Researcher: A leucine in a loop of our target, MioC from Gammaproteobacteria, sits at the centre of this site, and the binder is an 84-residue minibinder.

Target: MSSVQIIVGSMLGGTEYVAEACEETLNKLDHTVDIHLKPDLKTVINNTFHANNEQNNDSVLAQNPIWIICTSTHGAGDYPDNIKQFVSDLSNCDQDLSTVTFLTIGIGDSSYDTFCKAAIDLSNLLISIGCKEIVQIKTLDMSEDIDPEELAQQWISTNKDLLSI

Starting binder: GEADFNKVRKVILEFAKENRDEFREIMKKFYKDIKFGNFKNHESIREILRFFKKYLEEDGVPSNFTEEERKKIFKIFRKAAYFE

In silico complex, binder last:
Amino acid sequence: MSSVQIIVGSMLGGTEYVAEACEETLNKLDHTVDIHLKPDLKTVINNTFHANNEQNNDSVLAQNPIWIICTSTHGAGDYPDNIKQFVSDLSNCDQDLSTVTFLTIGIGDSSYDTFCKAAIDLSNLLISIGCKEIVQIKTLDMSEDIDPEELAQQWISTNKDLLSI
Amino acid sequence: GEADFNKVRKVILEFAKENRDEFREIMKKFYKDIKFGNFKNHESIREILRFFKKYLEEDGVPSNFTEEERKKIFKIFRKAAYFE
């Protein structure tokens, strides 16, 4: 199986802990994971399609690669700075990404009009270029008294069958 | 406890916004203490309060914070890390 790619958008570092919690749960479900804290599209694509030993095995199982978007929203609805280049490159990408499936976790505060806008916008971009959203966006609302890492782990576990061959 | 936590929240958010690298380093260094409310770790409390101009004291952690106030400060600090 190809590694799950987690693309992290975070200005202040909190969302990175959600991504690490997702990795822990995915590892227990026998998925290998690559976390991208400063995502580079060429690297993500290479990990997705060009893993050394998996080039020879990909055609038999027809597994669709899995990406996880894990991002907060910056300012008045903007992408966090660390993913702006990734999003720009994705918008201009000529490579066929239509086999990519993805899940999205948005983190934010629902008292703002732009609650999880970066997560929603990036999900819509992925859909527009042919990627398949395999489950509805998960939003983690920090205006509530929640444990966002635990909730993300529970959500991954609940949707584990969508992550299998 | 009688601290005005609306003012504390605004100070923490302003600090995080103006000092992103420093805020990220505090979060990395003390994440478990902040998440689990380890109120006996005076180093983490002192480090957090050093960046509050209003609450810093030359000799360390301000003595006027109750344990309940420290819990609220840690919760506010943790939430700031997720909201940008």
């Amino acid at each position: 199986m190809s590694s799950v790619q987690i693309i992290v958008g975070s200005m202040l570092g909190g969302t990175e802990y959600v991504a690490e919690a997702c990795e822990e749960t995915l590892n227990k479900l026998d998925h290998t994971v690559d976390i991208h804290l400063k995502p580079d599209l060429k690297t993500v694509i290479n990990n997705t399609f060009h893993a050394n030993n998996e080039q020879n095995n990909d055609s038999v199982l027809a597994q669709n690669p899995i990406w996880i978007i894990c991002t907060s929203t910056h300012g008045a609805g903007d992408y966090p700075d660390n993913i702006k280049q990734f999003v720009s490159d994705l918008s201009n990408c000529d490579q066929d990404l239509s086999t990519v499936t993805f899940l999205t976790i948005g983190i934010g505060d629902s008292s703002y009009d732009t609650f999880c806008k970066a997560a929603i916008d990036l999900s819509n971009l992925l859909i527009s270029i042919g990627c398949k959203e395999i489950v509805q966006i998960k939003t983690l609302d920090m205006s509530e008294d929640i444990d966002p890492e635990e909730l993300a782990q529970q959500w991954i576990s609940t949707n584990k069958d969508l992550l299998s061959i | 406890g009688e601290a005005d936590f609306n003012k504390v929240r605004k100070v923490i958010l302003e600090f995080a916004k103006e000092n992103r690298d420093e805020f990220r380093e505090i979060m990395k260094k003390f994440y478990k203490d902040i998440k689990f409310g380890n109120f006996k770790n005076h180093e983490s409390i002192r480090e957090i309060l050093r960046f509050f101009k209003k609450y810093l004291e030359e000799d360390g952690v301000p003595s006027n914070f109750t344990e309940e106030e420290r819990k609220k400060i840690f919760k506010i600090f943790r939430k700031a890390a997720y909201f940008e």

How do they meet?

Modeller: All structures and binding changes here are computed, and none has been measured. The binder's second and fourth helices cover the target's L12 loop, the helix carrying Y17, and an acidic stretch from D145 to E150. Each mutant is compared with the parent, the best design up to that point.

Researcher: What does K79R do, in the binder's fourth helix?

Modeller: Predicted affinity is essentially unchanged. The lysine rests against target M142. Arginine keeps that contact, hydrogen-bonds to the M142 backbone and reaches S143, but these additions bring no evident benefit. The parent keeps K79.

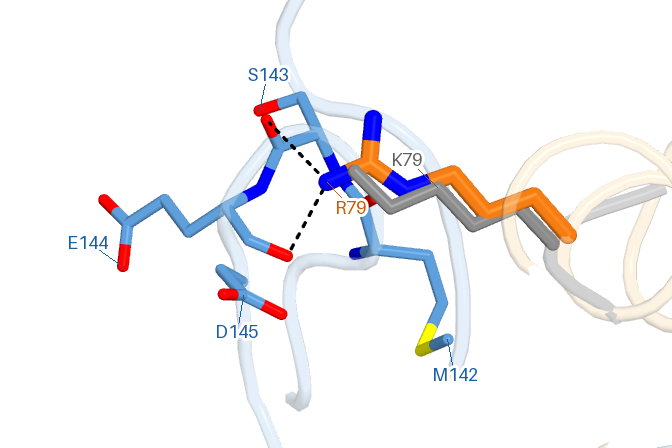
K79R beside target M142, S143, E144 and D145, with the old side chain gray, the new one orange and target residues blue. Dashes in these pictures mark polar contacts in a single prediction; the text follows the consensus of the predictions, so the two can differ.

Researcher: And K28R, in the second helix?

Modeller: That is a predicted gain. The lysine only grazes target Y17, whereas arginine lies against it, makes a backbone hydrogen bond with it, and forms salt bridges with target E16 and E20. The longer reach and broad charged tip probably suit this mix of ring and acids. R28 is carried forward.

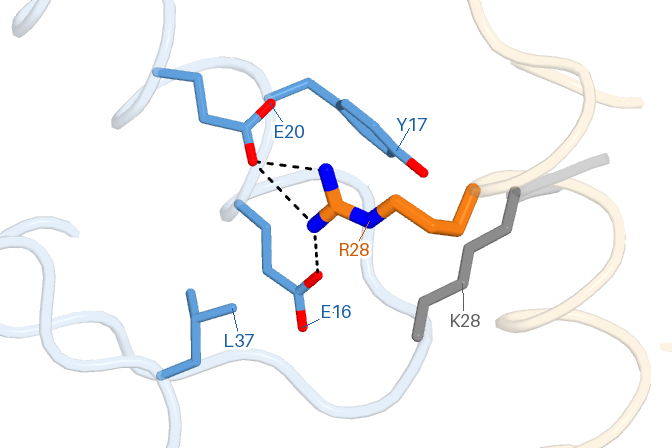
K28R with target E16, Y17, E20 and L37.

Researcher: What about E84M, at the binder's C-terminus?

Modeller: It is predicted to destabilize the complex. The glutamate sits between two target loops, hydrogen-bonding to M11, S72, H74 and G75. Methionine has a backbone bond to M11 and touches L12, but loses the other links, and binder Y82 loses its bond to target G14. A new contact between binder F83 and target D109 apparently cannot compensate. E84 stays.

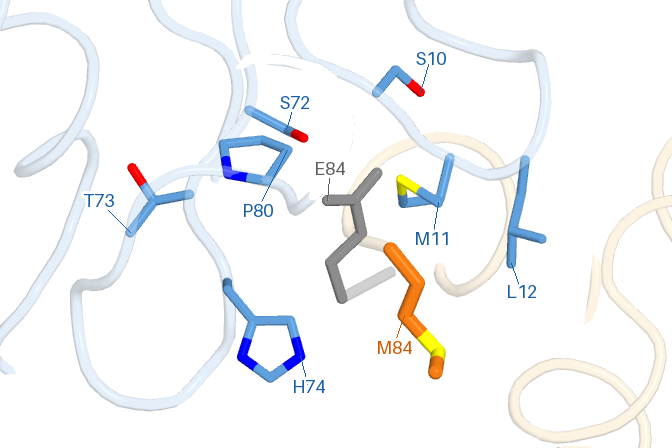
E84M among target S10, M11, L12, S72, T73, H74 and P80.

Researcher: Suppose E84M is paired with R20S, in the second helix.

Modeller: Predicted affinity decreases. Binder R20 leans on target L12 and pairs with target D81, while the short, neutral serine merely brushes M11 and L12. M84 contacts M11, L12 and S72 but lacks the bonds to H74 and G75. Since E84M alone is already unfavorable, the cost of R20S is unclear. Neither is kept.

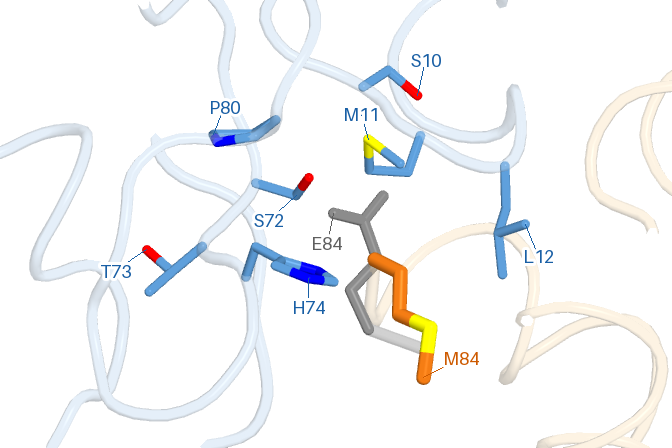
E84M from the R20S/E84M mutant, with target M11, L12, S72 and H74 among its neighbours.

Researcher: How does M27W in the second helix fare together with E84T?

Modeller: The pair gives a large predicted loss. In the parent, M27 makes a backbone hydrogen bond with target Y17, and E84 bridges the two loops. The mutant cannot be placed reliably, so its contacts are unknown. Tryptophan may be too bulky or threonine too short, and the effects cannot be separated. The parent stands.

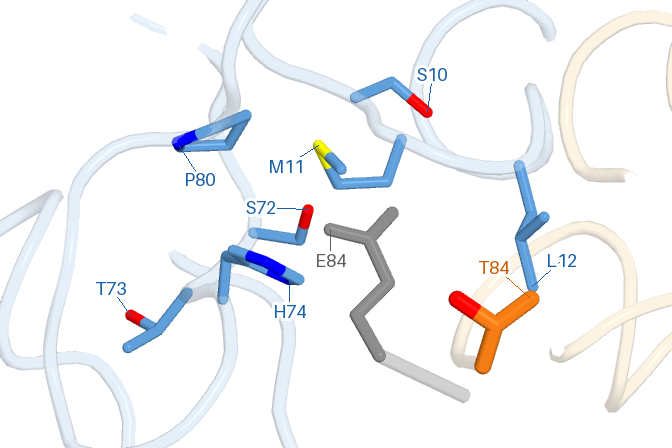
E84T laid onto the parent's pose, near target M11, L12, S72, T73 and H74.

Researcher: What happens with Y31N, on that same helix?

Modeller: It is predicted to be damaging, so Y31 remains. The tyrosine lies against target Y17 and hydrogen-bonds to target E149. The mutant's binding geometry is uncertain, but asparagine plausibly lacks both the ring surface and the length to serve the two partners.

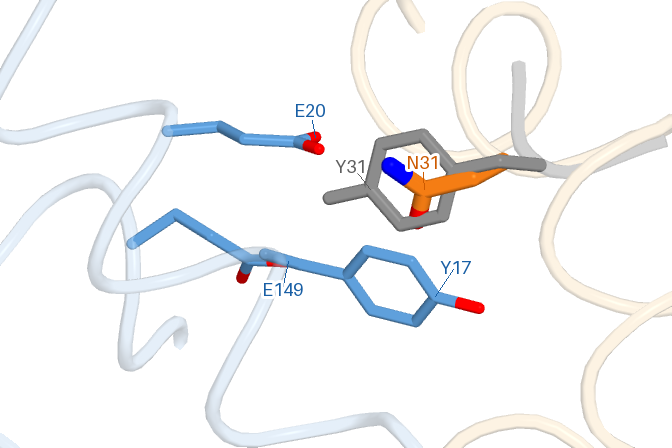
Y31N with target Y17, E20 and E149.

Researcher: And E84S alone?

Modeller: Predicted affinity falls, and the mutation is dropped. No dependable arrangement emerges to compare with glutamate's bonds to the target's M11 and S72 loops. Serine is polar, which suggests that polarity alone is insufficient and that length or charge also matters.

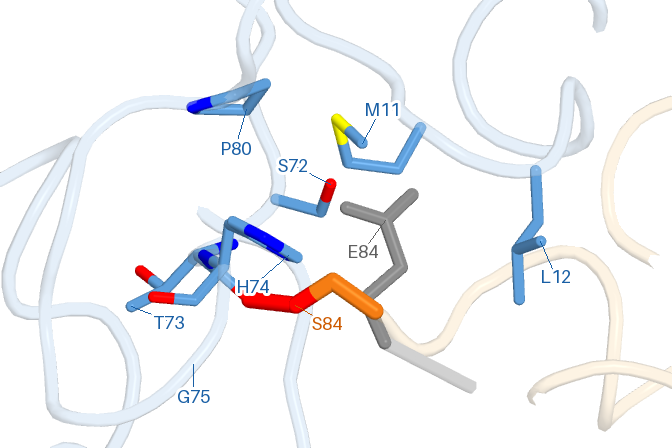
E84S near target M11, L12, S72, H74 and G75.

Researcher: What about K35R in the second helix with A81F in the fourth?

Modeller: Together they are predicted to stabilize the complex, and both enter the parent. R35 keeps the lysine's salt bridges to target D147 and E149 and also presses against E149. F81 keeps alanine's backbone bond to target G14 while covering G13, G14 and Y17. Glycines leave the backbone exposed, which may give a flat ring room to settle.

Nearby, binder R78 gains a bond to the target I146 backbone, and binder Y82 adds contacts with T15 and E149. Binder R28, however, loses E16 and Y17. This mutant alone cannot divide the credit between its mutations.

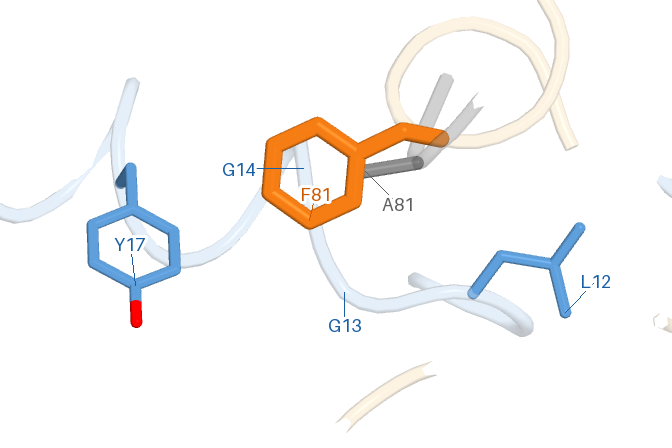
A81F with target L12, G13, G14 and Y17.

Researcher: How about A16P, in the first helix, combined with R20A?

Modeller: Predicted affinity decreases sharply. Binder A16 touches target L12, and binder R20 covers M11 and L12 while pairing with target D81. The mutant has no trustworthy placement. Proline could distort the helix, and alanine gives up arginine's reach and charge, so either may be responsible. Both are discarded.

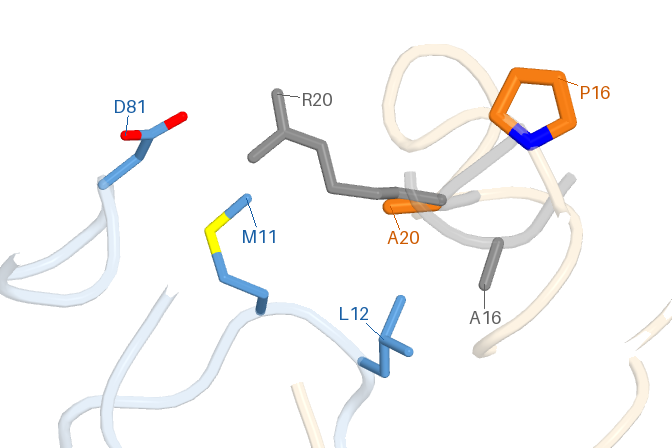
R20A and A16P with target M11, L12 and D81.

Researcher: What does F81R do?

Modeller: It is predicted to be severely damaging, and F81 is retained. The ring covers target G13, G14 and Y17, while the arginine mutant's position is unresolved. Although the target is acidic nearby, this patch probably offers a buried charge little in return.

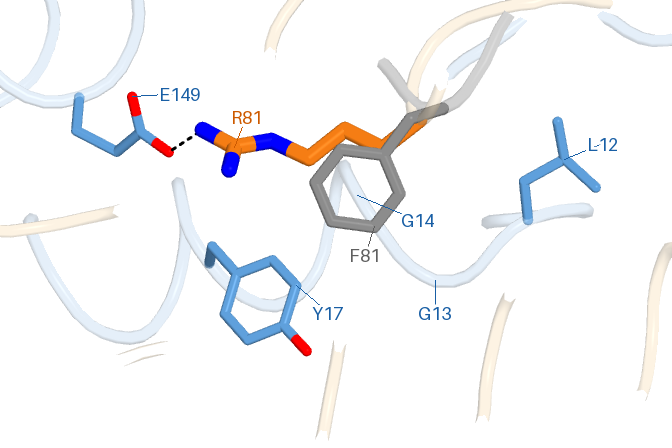
F81R with target L12, G13, G14, Y17 and E149.

Researcher: And R35K, restoring the original lysine?

Modeller: The result is a large predicted loss. Lysine still forms salt bridges with target D147 and E149, but lacks arginine's close fit against E149. Elsewhere, binder R20 trades target D81 for a bond to M11, and binder R24 and Y82 lose bonds to target M11 and T15. The local change hardly explains so large an effect, though arginine may steady the whole interface. R35 stays, and appears important when F81 is present.

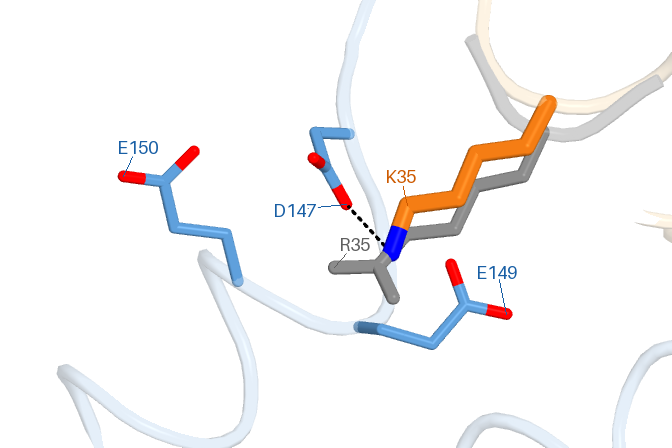
R35K with target D147, E149 and E150.

Researcher: What about R9K, in the first helix?

Modeller: It is predicted to be tolerated, with no real change. Both side chains only skim target Y112, so little seems to be at stake at this edge. The parent keeps R9.

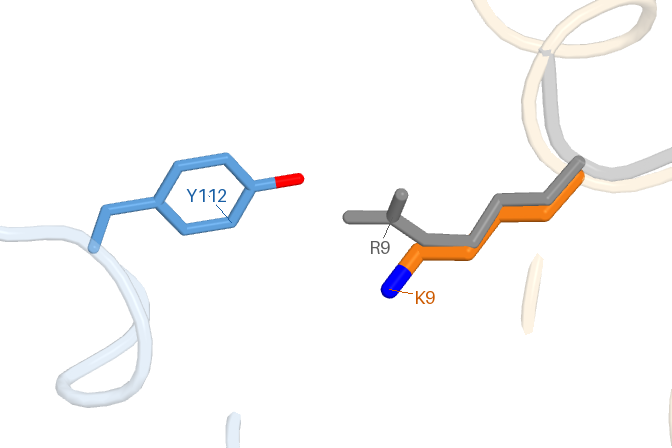
R9K beside target Y112.

Researcher: How does E84M behave in the present parent?

Modeller: It is predicted to destabilize the complex greatly. Here E84 touches target L12 and makes backbone hydrogen bonds with M11 and S72. Methionine keeps only the L12 contact, and binder R24 loses its bond to M11. Because the lost bonds involve backbone, glutamate may act partly by positioning the chain end. It is kept.

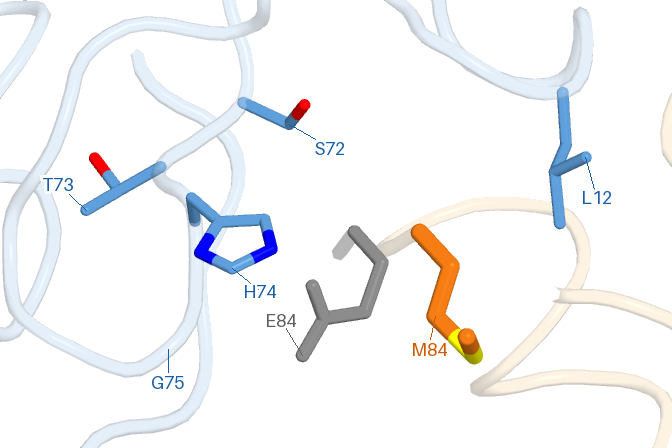
E84M with target L12, S72, T73, H74 and G75.

Researcher: And R78F, in the fourth helix?

Modeller: Predicted affinity drops steeply, so R78 stays. Arginine donates a hydrogen bond to the target I146 backbone. Phenylalanine instead meets M142 and P148, and binder Y82 loses its bond to T15. Binder R28 regains target E16 and binder F81 reaches L12, yet these contacts apparently cannot replace a charged donor beside the acidic stretch.

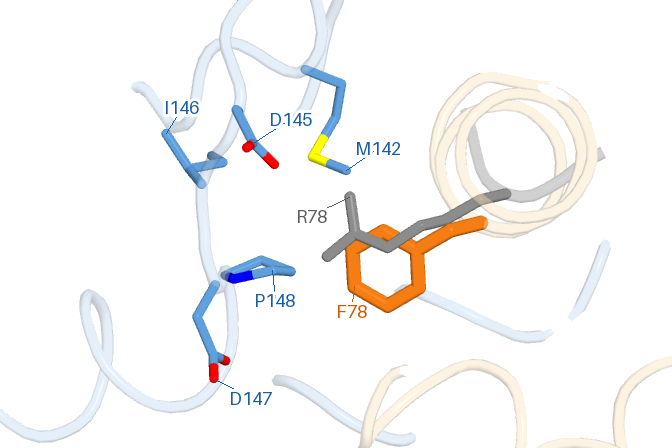
R78F with target M142, D145, I146, D147 and P148.

Researcher: What of F83I, near the end of that helix?

Modeller: It is predicted to be advantageous and is adopted. Phenylalanine contacts target I107, G108, D109, Y112 and M142, while isoleucine keeps only G108, D109 and M142. Meanwhile binder E84 gains a hydrogen bond to target H74, and binder Y31 settles against E149. The smaller side chain may let its neighbours seat better.

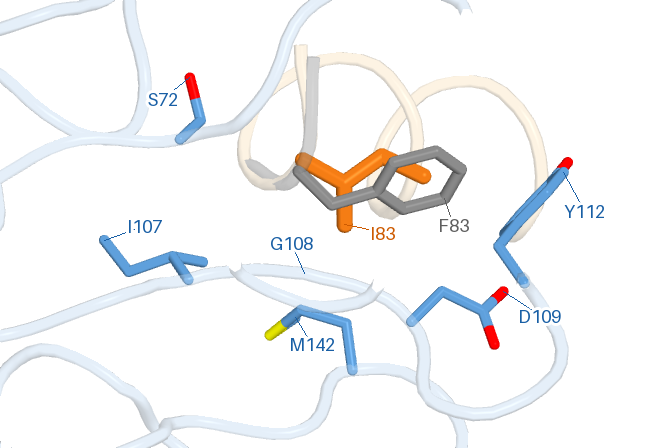
F83I with target S72, I107, G108, D109, Y112 and M142.

Researcher: Which design is best overall?

Modeller: The one carrying K28R, K35R, A81F and F83I. Its predicted affinity is far higher than the starting binder's, and its interface is modelled with confidence.

Final binder: GEADFNKVRKVILEFAKENRDEFREIMRKFYKDIRFGNFKNHESIREILRFFKKYLEEDGVPSNFTEEERKKIFKIFRKAFYIE

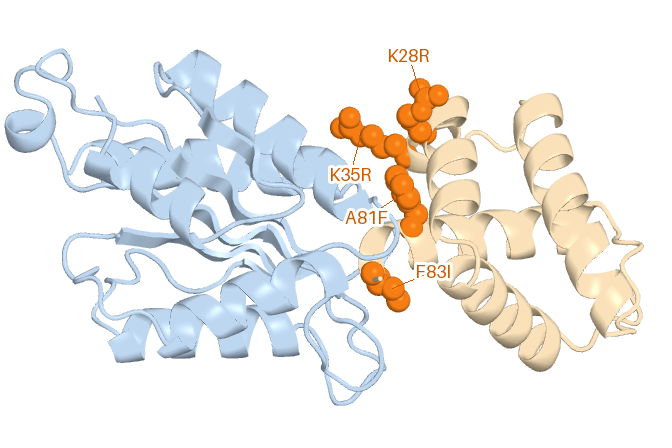
The final complex, with the target pale blue, the binder pale orange and side chains that differ from the start as orange spheres.

Researcher: So what does this target want from a binder?

Modeller: The predictions favor enclosing target L12 with binder A16, R20, F23 and R24, the last also pairing with target E16. They favor rings along the target's Y17 helix: binder Y31 and Y82, which both hydrogen-bond to E149, and F81 over the glycines. The acidic stretch prefers arginine at binder positions 35 and 78. Position 83 suits a compact hydrophobic residue, and 84 suits glutamate. R28 helps when introduced, though its contacts do not all persist, while positions 9 and 79 accept lysine or arginine.

They disfavor shortening Y31, placing arginine at 81, returning to lysine at 35, trading R78 for a ring, replacing E84, and combining proline at 16 with alanine at 20.